Nanobody design against an L7Ae-like protein

The target is the 50S ribosomal protein L7Ae-like protein from Bacillota: MFLECKERILVGEPDLKTKKKKVIGLKQTLRAIQQNKSCVVYLANDVDEHIIRRLKMACHGKDVKIVITQVGRKELGQICRIDVSAAVVALVQE

The starting binder is a nanobody (VHH): DVQLVESGGGLVQPGGSLRLSCAASESIARVLVMAWYRQGPGEQRELVAVIFRDGSAQYADSVKGRFTISRDNAKNMVYLLMSNLRPEDTAVYYCNRYGGGPWGQGTQVTVSS

The predicted pose of the binder on its target:
Amino acid sequence: MFLECKERILVGEPDLKTKKKKVIGLKQTLRAIQQNKSCVVYLANDVDEHIIRRLKMACHGKDVKIVITQVGRKELGQICRIDVSAAVVALVQE
Amino acid sequence: DVQLVESGGGLVQPGGSLRLSCAASESIARVLVMAWYRQGPGEQRELVAVIFRDGSAQYADSVKGRFTISRDNAKNMVYLLMSNLRPEDTAVYYCNRYGGGPWGQGTQVTVSS
């Protein structure tokens, strides 16, 4: 049995202390997934459901982990050191 | 702020069952993830189960297979059906949205012979 993106959507803390490169926002994240560069996508706990649906579709057949975090988009943006809210943050390979 | 009222706890023998309820003062229909937490004596509050708006659920390993979380968005209720209870499940149980907010009083579950 093969599940879409091999995992269910998970909850968890954002692990943004890593040296891995980050992309911010849905458009950049979808591009990274298409290019097989993303391994983990973090979502704010107030993310819009249509964003989740688009990510599930993009992750079909790919080994990408989607994690809903315990923080809202304002705090997620702050963790990423940007002046604006972030609903989606992806970790990408170099 | 949403007020949360937990109920349904009590004293139960090992192997027994309880159904916890959580009533929210405001609609939970738009809340992406609702959760049950618990806090045992001298312990920090820990995540027990989550339920997504679409009805899918995830559980802590310690309760997987024994607990079932559910939500009724029309009634603004979240439930935790606990089966095959063990003394280690003794705790005050709280519901909230994942990521927290104001906490309710919780409901005490005590599993003892």
């Amino acid at each position: 049995m093969f599940l879409e993106c091999k995992e269910r959507i998970l909850v968890g803390e954002p692990d943004l202390k890593t040296k891995k490169k980050k992309v911010i926002g849905l458009k950049q994240t979808l591009r990274a997934i298409q290019q097989n560069k993303s391994c983990v996508v973090y979502l704010a706990n107030d993310v819009d459901e249509h964003i989740i649906r688009r990510l599930k579709m993009a992750c079909h057949g790919k080994d990408v982990k989607i994690v809903i975090t315990q923080v809202g988009r304002k705090e997620l943006g702050q963790i990423c050191r940007i002046d604006v809210s972030a609903a989606v943050v992806a970790l990408v390979q170099e | 702020d949403v007020q949360l009222v937990e109920s349904g706890g009590g004293l139960v023998q090992p192997g027994g069952s309880l159904r916890l309820s959580c009533a929210a003062s405001e609609s939970i229909a738009r809340v992406l993830v609702m959760a049950w937490y618990r806090q045992g004596p001298g312990e920090q509050r820990e995540l027990v189960a989550v339920i997504f708006r679409d009805g899918s659920a995830q559980y802590a390993d310690s309760v997987k297979g024994r607990f079932t979380i559910s939500r009724d968005n029309a009634k603004n209720m979240v439930y935790l059906l606990m089966s095959n209870l063990r003394p280690e499940d003794t705790a005050v149980y709280y519901c909230n949205r994942y990521g927290g907010g104001p906490w309710g009083q919780g409901t005490q579950v005590t599993v003892s012979s």

Residues are numbered sequentially along each chain, not by an antibody scheme. All structures and changes in binding are computational predictions, and none has been checked by measurement.

The site centres on hydrophobic target residues: Ile9, Leu10, Val11 and Ile68 in strands, and Ile52 in a helix. From the binder's CDR1, Leu32 lies against target Ile52 and Ile68, and Val33 against Val11 and Ile68. In CDR2, Val50 and Phe52 cover part of the strand surface, Gln58 hydrogen bonds to the backbone of target Ile9, and Arg53 and Asp54 form salt bridges with target Glu49 and Lys56, respectively. CDR3 places Tyr98 between target Val11 and nearby loops. Each variant is compared with its parent, the best design so far.

1. Val50→Ile with Tyr98→Ser ranks lower than the starting design. In the parent, both binder residues touch target Val11, and Tyr98 also lies against Thr69 and Gln70 and hydrogen bonds to the Gly12 backbone. The variant cannot be placed reliably on the target. Serine is probably too short to replace the ring and its distant hydroxyl, although the larger isoleucine may share the blame.

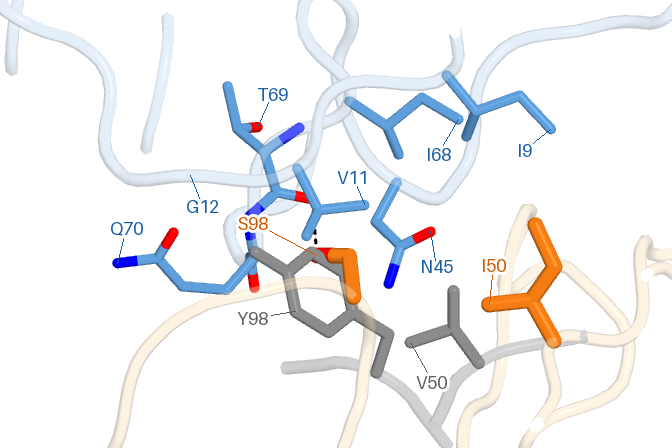
Val50→Ile and Tyr98→Ser near target Val11, Gly12, Thr69 and Gln70, with old side chains gray, new ones orange and target residues blue. These views use one predicted model apiece and draw its polar contacts as dashes; the discussion ignores those that don't recur across predictions.

2. Phe52→Ser with Gly99→Tyr is predicted to be severely damaging. The parent's Phe52 covers target Ile9, Val11 and Ile68, while its Gly99, in CDR3, only grazes Asn45 and Gln70. No dependable complex emerges for the variant. A small polar serine would leave the hydrophobic patch uncovered, and tyrosine may crowd the loops, but these effects cannot be separated.

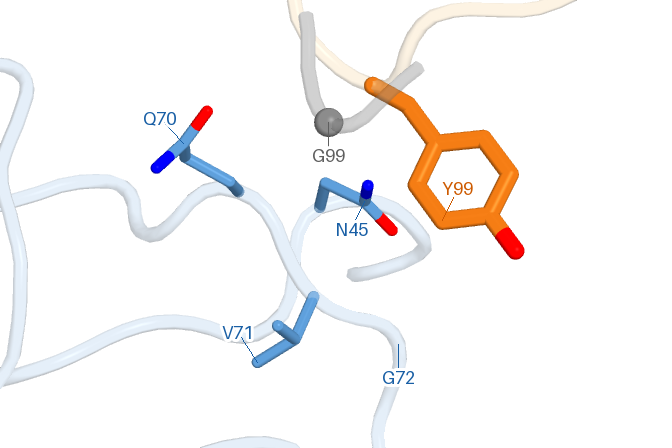
Gly99→Tyr beside target Asn45, Gln70, Val71 and Gly72.

3. Val33→Thr with Phe52→Tyr ranks far lower. Both original binder residues touch target Val11 and Ile68, and the variant's own contacts are uncertain. Each mutation roughly preserves shape while introducing a hydroxyl. Burying a hydroxyl without a hydrogen-bond partner is costly, which may be why this conservative-looking pair does so poorly.

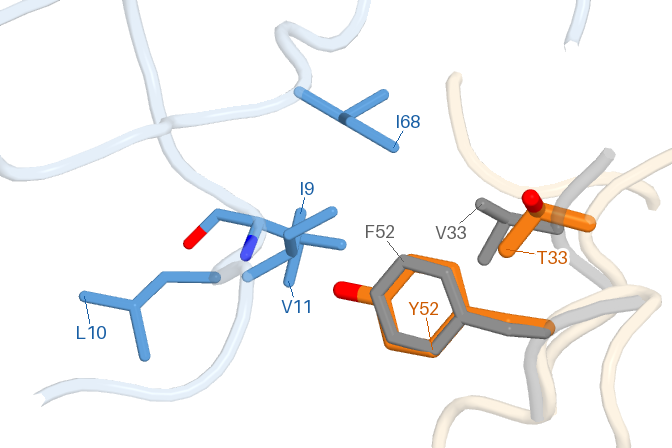
Val33→Thr and Phe52→Tyr, overlaid on the parent's pose, with target Ile9, Leu10, Val11 and Ile68.

4. Combining Phe52→Leu with Gly99→Tyr is predicted to be damaging. Again there is no trustworthy model of the complex. The setback is smaller than in variant 2, which differs only in having serine at binder position 52. Leucine plausibly keeps some of the ring's hydrophobic cover over target Ile9, Val11 and Ile68. The remaining loss could come from either mutation.

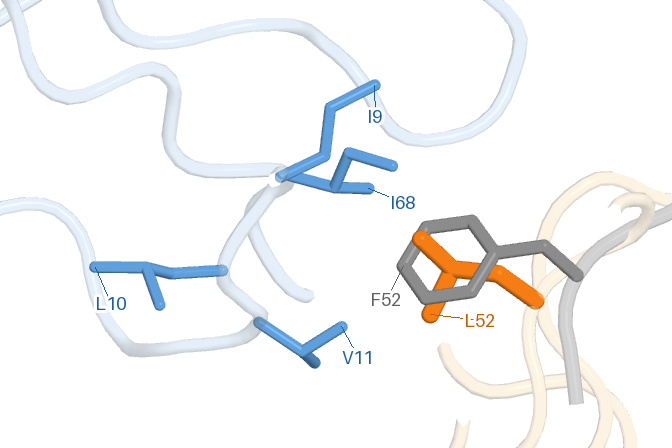
Phe52→Leu against target Ile9, Leu10, Val11 and Ile68.

5. Asp54→Trp is predicted to be advantageous. This CDR2 position gives up its salt bridge with target Lys56, and the new indole rests on target Ile9 and Ile52, spanning strand and helix. An exposed salt bridge often contributes little because water competes for both charges, so extending the hydrophobic contact is probably the better trade. This variant becomes the parent.

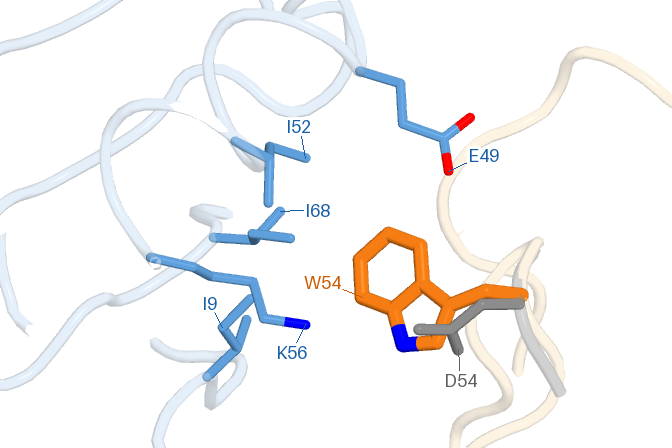
Asp54→Trp among target Ile9, Glu49, Ile52 and Lys56.

6. With Gly99→Asn alone, the design ranks lower. Like glycine, the asparagine makes only marginal contact with target Asn45 and Gln70, so the contacts do not explain the result. Glycine allows backbone angles that other residues disfavor, and CDR3 may use that freedom to position the neighbouring Tyr98.

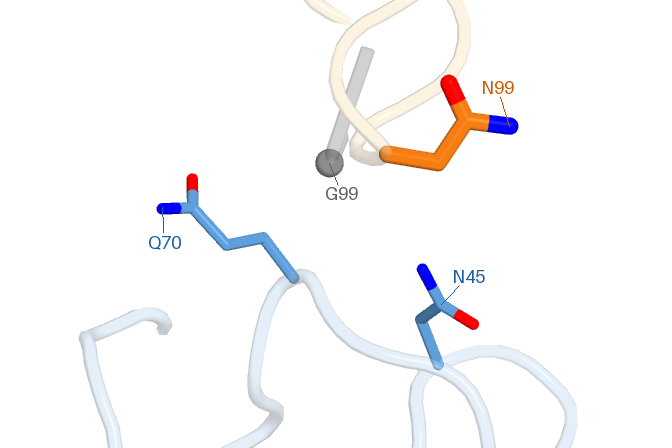
Gly99→Asn beside target Asn45 and Gln70.

7. Leu32→Ile with Gly99→Gln also ranks lower. In CDR1, isoleucine keeps leucine's contact with target Ile52 but loses the one with Ile68. The glutamine remains at the fringe of target Asn45 and Gln70. Either mutation could be responsible, though variant 6 shows that replacing the glycine can be costly by itself.

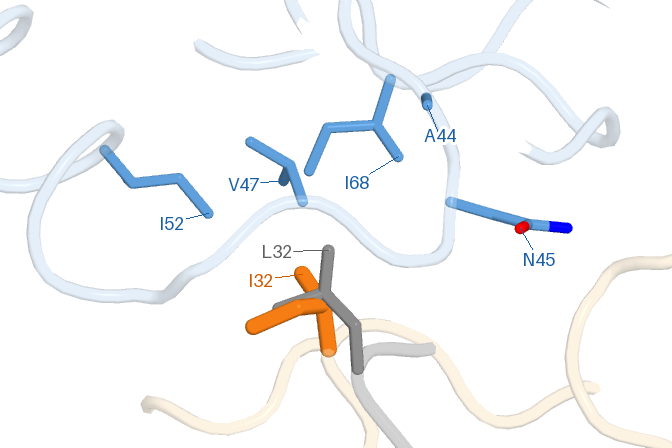
Leu32→Ile near target Val47, Ile52 and Ile68.

8. The single mutation Leu32→Asp is predicted to be highly damaging. The parent's leucine sits against target Ile52 and Ile68, whereas the variant finds no convincing placement. Aspartate has a similar branched outline but carries a charge. It would presumably have to shed water against these isoleucines and receive no polar partner in return.

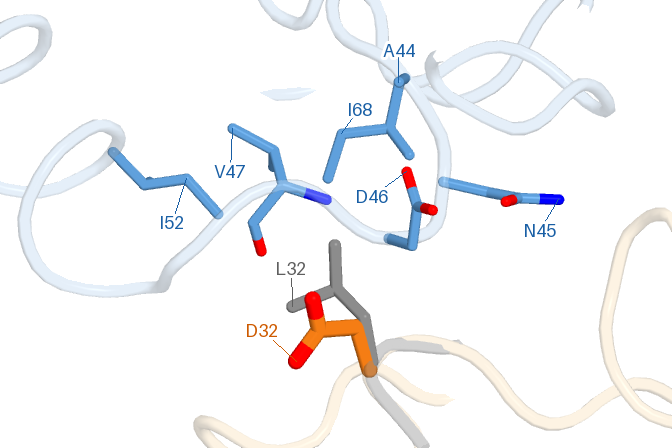
Leu32→Asp, overlaid on the parent's pose, with target Asp46, Val47, Ile52 and Ile68.

9. Ser56→Pro with Tyr98→Arg falls far below the parent in rank. Binder Ser56 in CDR2 only brushes target Glu7, while Tyr98 is closely engaged with Val11, Gly12, Thr69 and Gln70. How the variant would sit is unclear. A flexible, charged arginine seems a poor substitute for the flat ring, and proline could also distort CDR2.

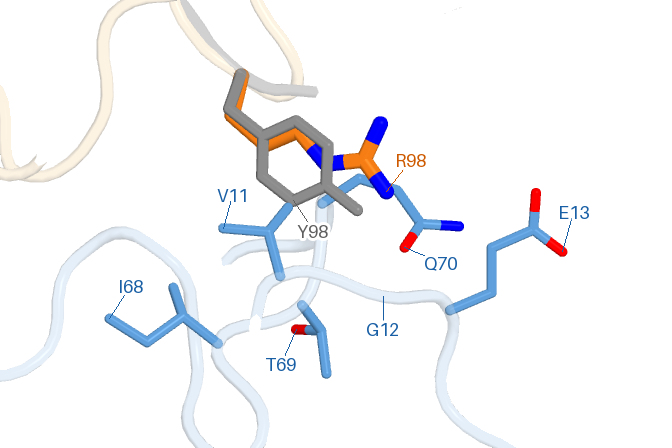
Tyr98→Arg among target Val11, Gly12, Glu13, Thr69 and Gln70.

10. For Phe52→Tyr with Gly99→His, the prediction is strongly damaging. In this parent, Phe52 touches target Leu10 as well as Ile9, Val11 and Ile68, and the variant yields no reliable arrangement to compare. Both designs with tyrosine here have done very poorly, suggesting that the patch does not accommodate its hydroxyl. Neither isolates that mutation, however, and this one also loses the CDR3 glycine.

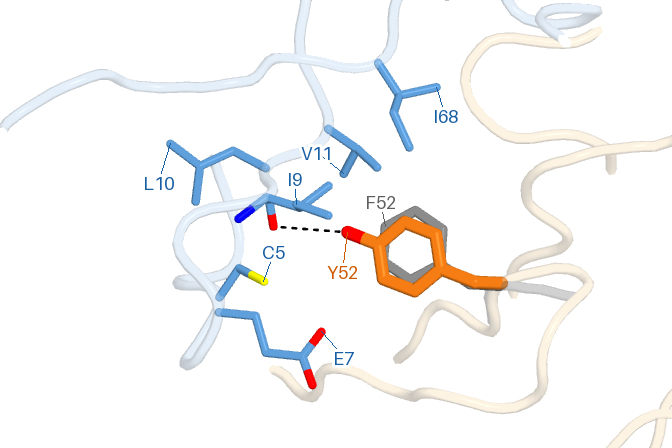
Phe52→Tyr near target Glu7, Ile9, Leu10, Val11 and Ile68.

11. Leu32→Ile with Arg53→Thr ranks higher. Binder Ile32 keeps the contact with target Ile52 and exchanges Ile68 for Glu49. Binder Thr53 hardly reaches Glu49, so the arginine's salt bridge is gone. Since Leu32→Ile also appeared in the lower-ranked variant 7, the accompanying mutation evidently matters. Removing the long arginine may let isoleucine settle against the helix, but neither change is tested alone. Both join Trp54 in the new parent.

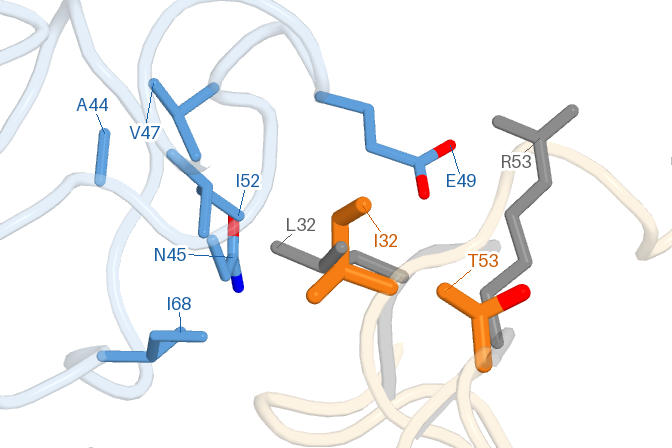
Leu32→Ile and Arg53→Thr near target Val47, Glu49, Ile52 and Ile68.

12. Phe52→Val with Trp54→Arg is predicted to be damaging. Valine reaches only target Ile68, giving up Ile9, Leu10 and Val11. Arginine trades the tryptophan's contacts with target Ile9 and Ile52 for a salt bridge to Glu49, but comes close to the like charge of the target's own Arg53. Elsewhere, binder Gln58 gains contact with target Val11, and binder Tyr98 loses its hydrogen bond to Gly12. The gains apparently do not repay these losses.

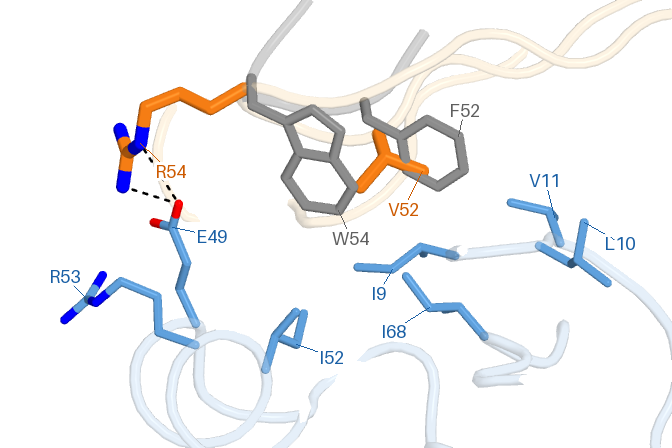
Phe52→Val and Trp54→Arg with target Ile9, Val11, Glu49, Ile52, Arg53 and Ile68.

13. Pairing Phe52→Asp with Ser56→Pro gives a much lower rank. The aspartate retains only a glancing contact with target Ile9, where the ring covered the whole strand patch. In this parent, Ser56 hydrogen bonds to target Glu7, and proline makes no lasting contact in its place. A charge facing hydrophobic residues is a likely cause, with the lost hydrogen bond perhaps adding to it.

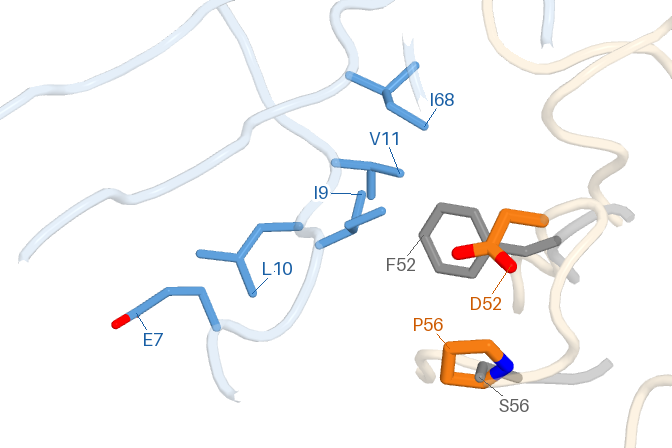
Phe52→Asp and Ser56→Pro with target Glu7, Ile9, Leu10, Val11 and Ile68.

14. Ile32→Val with Phe52→Asn is predicted to be very damaging. The shorter valine still touches target Ile52 but no longer Glu49. Asparagine makes a hydrogen bond to the backbone of target Ile9 while forfeiting the ring's nonpolar contacts. As in variant 12, a new polar interaction seems unable to make up for reduced packing.

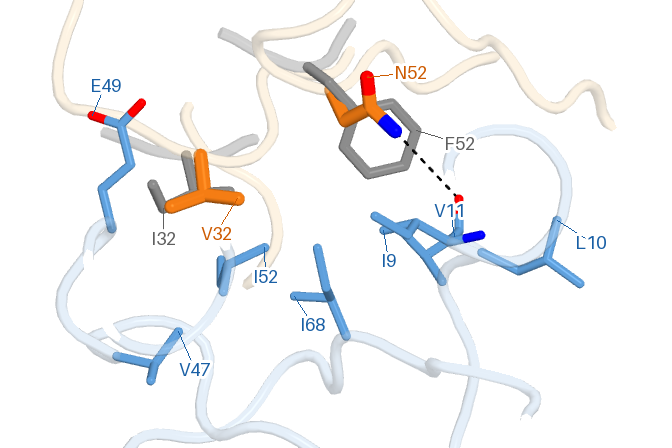
Ile32→Val and Phe52→Asn with target Ile9, Val11, Glu49, Ile52 and Ile68.

15. On its own, Trp54→Tyr ranks far lower. The binder's tryptophan spans target Ile9 and Ile52, whereas tyrosine holds no consistent contact with the target. Being aromatic is therefore not enough here. The larger, more hydrophobic surface of the indole is probably what allows it to reach both isoleucines.

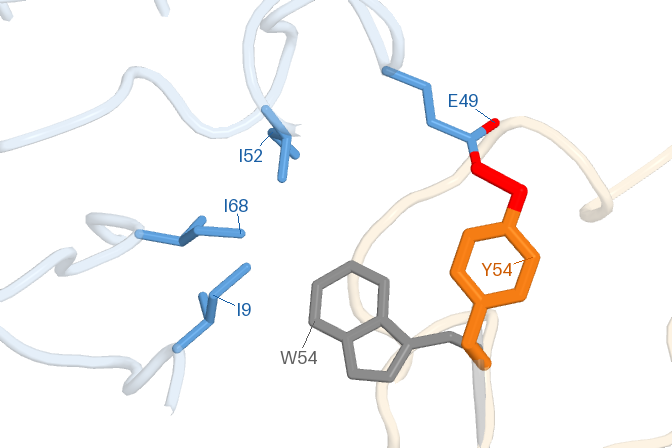
Trp54→Tyr near target Ile9, Glu49, Ile52 and Ile68.

16. Phe52→Leu with Tyr98→Lys is predicted to be severely damaging. The binder loses both rings that meet target Val11, and its position on the target becomes uncertain. Leucine offers less surface than phenylalanine, and charged, flexible lysine is unlikely to reproduce the tyrosine's fit against target Thr69 and Gln70. The share due to each is unknown.

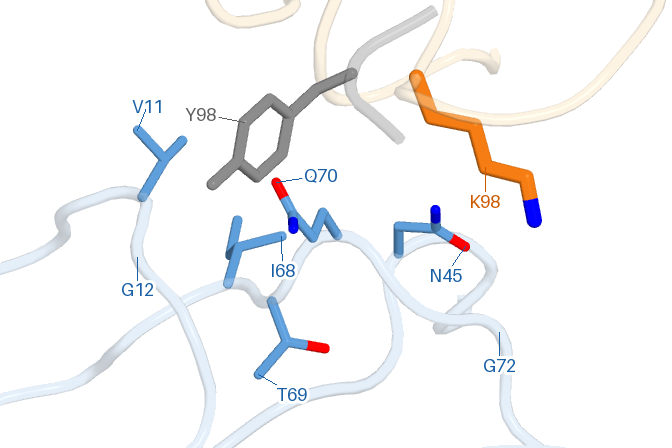
Tyr98→Lys, overlaid on the parent's pose, with target Val11, Gly12, Asn45, Thr69 and Gln70.

The best design overall is variant 11, which carries Leu32→Ile, Arg53→Thr and Asp54→Trp. It ranks far higher than the starting design, and its interface is predicted with moderate confidence.

Its sequence is: DVQLVESGGGLVQPGGSLRLSCAASESIARVIVMAWYRQGPGEQRELVAVIFTWGSAQYADSVKGRFTISRDNAKNMVYLLMSNLRPEDTAVYYCNRYGGGPWGQGTQVTVSS

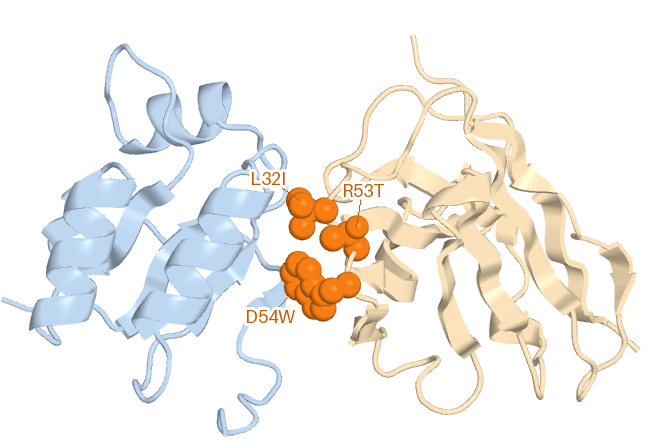
The whole final complex, with the target pale blue, the binder pale orange and the side chains that differ from the start as orange spheres.

Against this target, the predictions favor broad hydrophobic cover of the strands and the adjoining helix. Binder Phe52 lies over target Ile9, Leu10, Val11 and Ile68, and binder Trp54, the only improvement isolated by a single mutation, links target Ile9 and Ile52. Binder Tyr98 meets target Val11, Thr69 and Gln70, hydrogen bonds to the Gly12 backbone, and uses its own backbone to bond with Asn45. Every variant replacing Phe52 or Tyr98 ranks lower, though each also carries a second mutation.

Around these rings, the favored binder has an aliphatic residue at position 32, best as isoleucine paired with Thr53, and keeps glycine at 99. It retains nonpolar Val33 and Val50 against target Val11, while its polar Ser56 and Gln58 hydrogen bond to target Glu7 and the Ile9 backbone, respectively. Neither starting salt bridge is needed for a high rank. The predictions argue against a negative charge at binder position 32, smaller or more polar residues at 52 and 54, serine or basic residues at 98, and giving up hydrophobic contact to gain a salt bridge or hydrogen bond.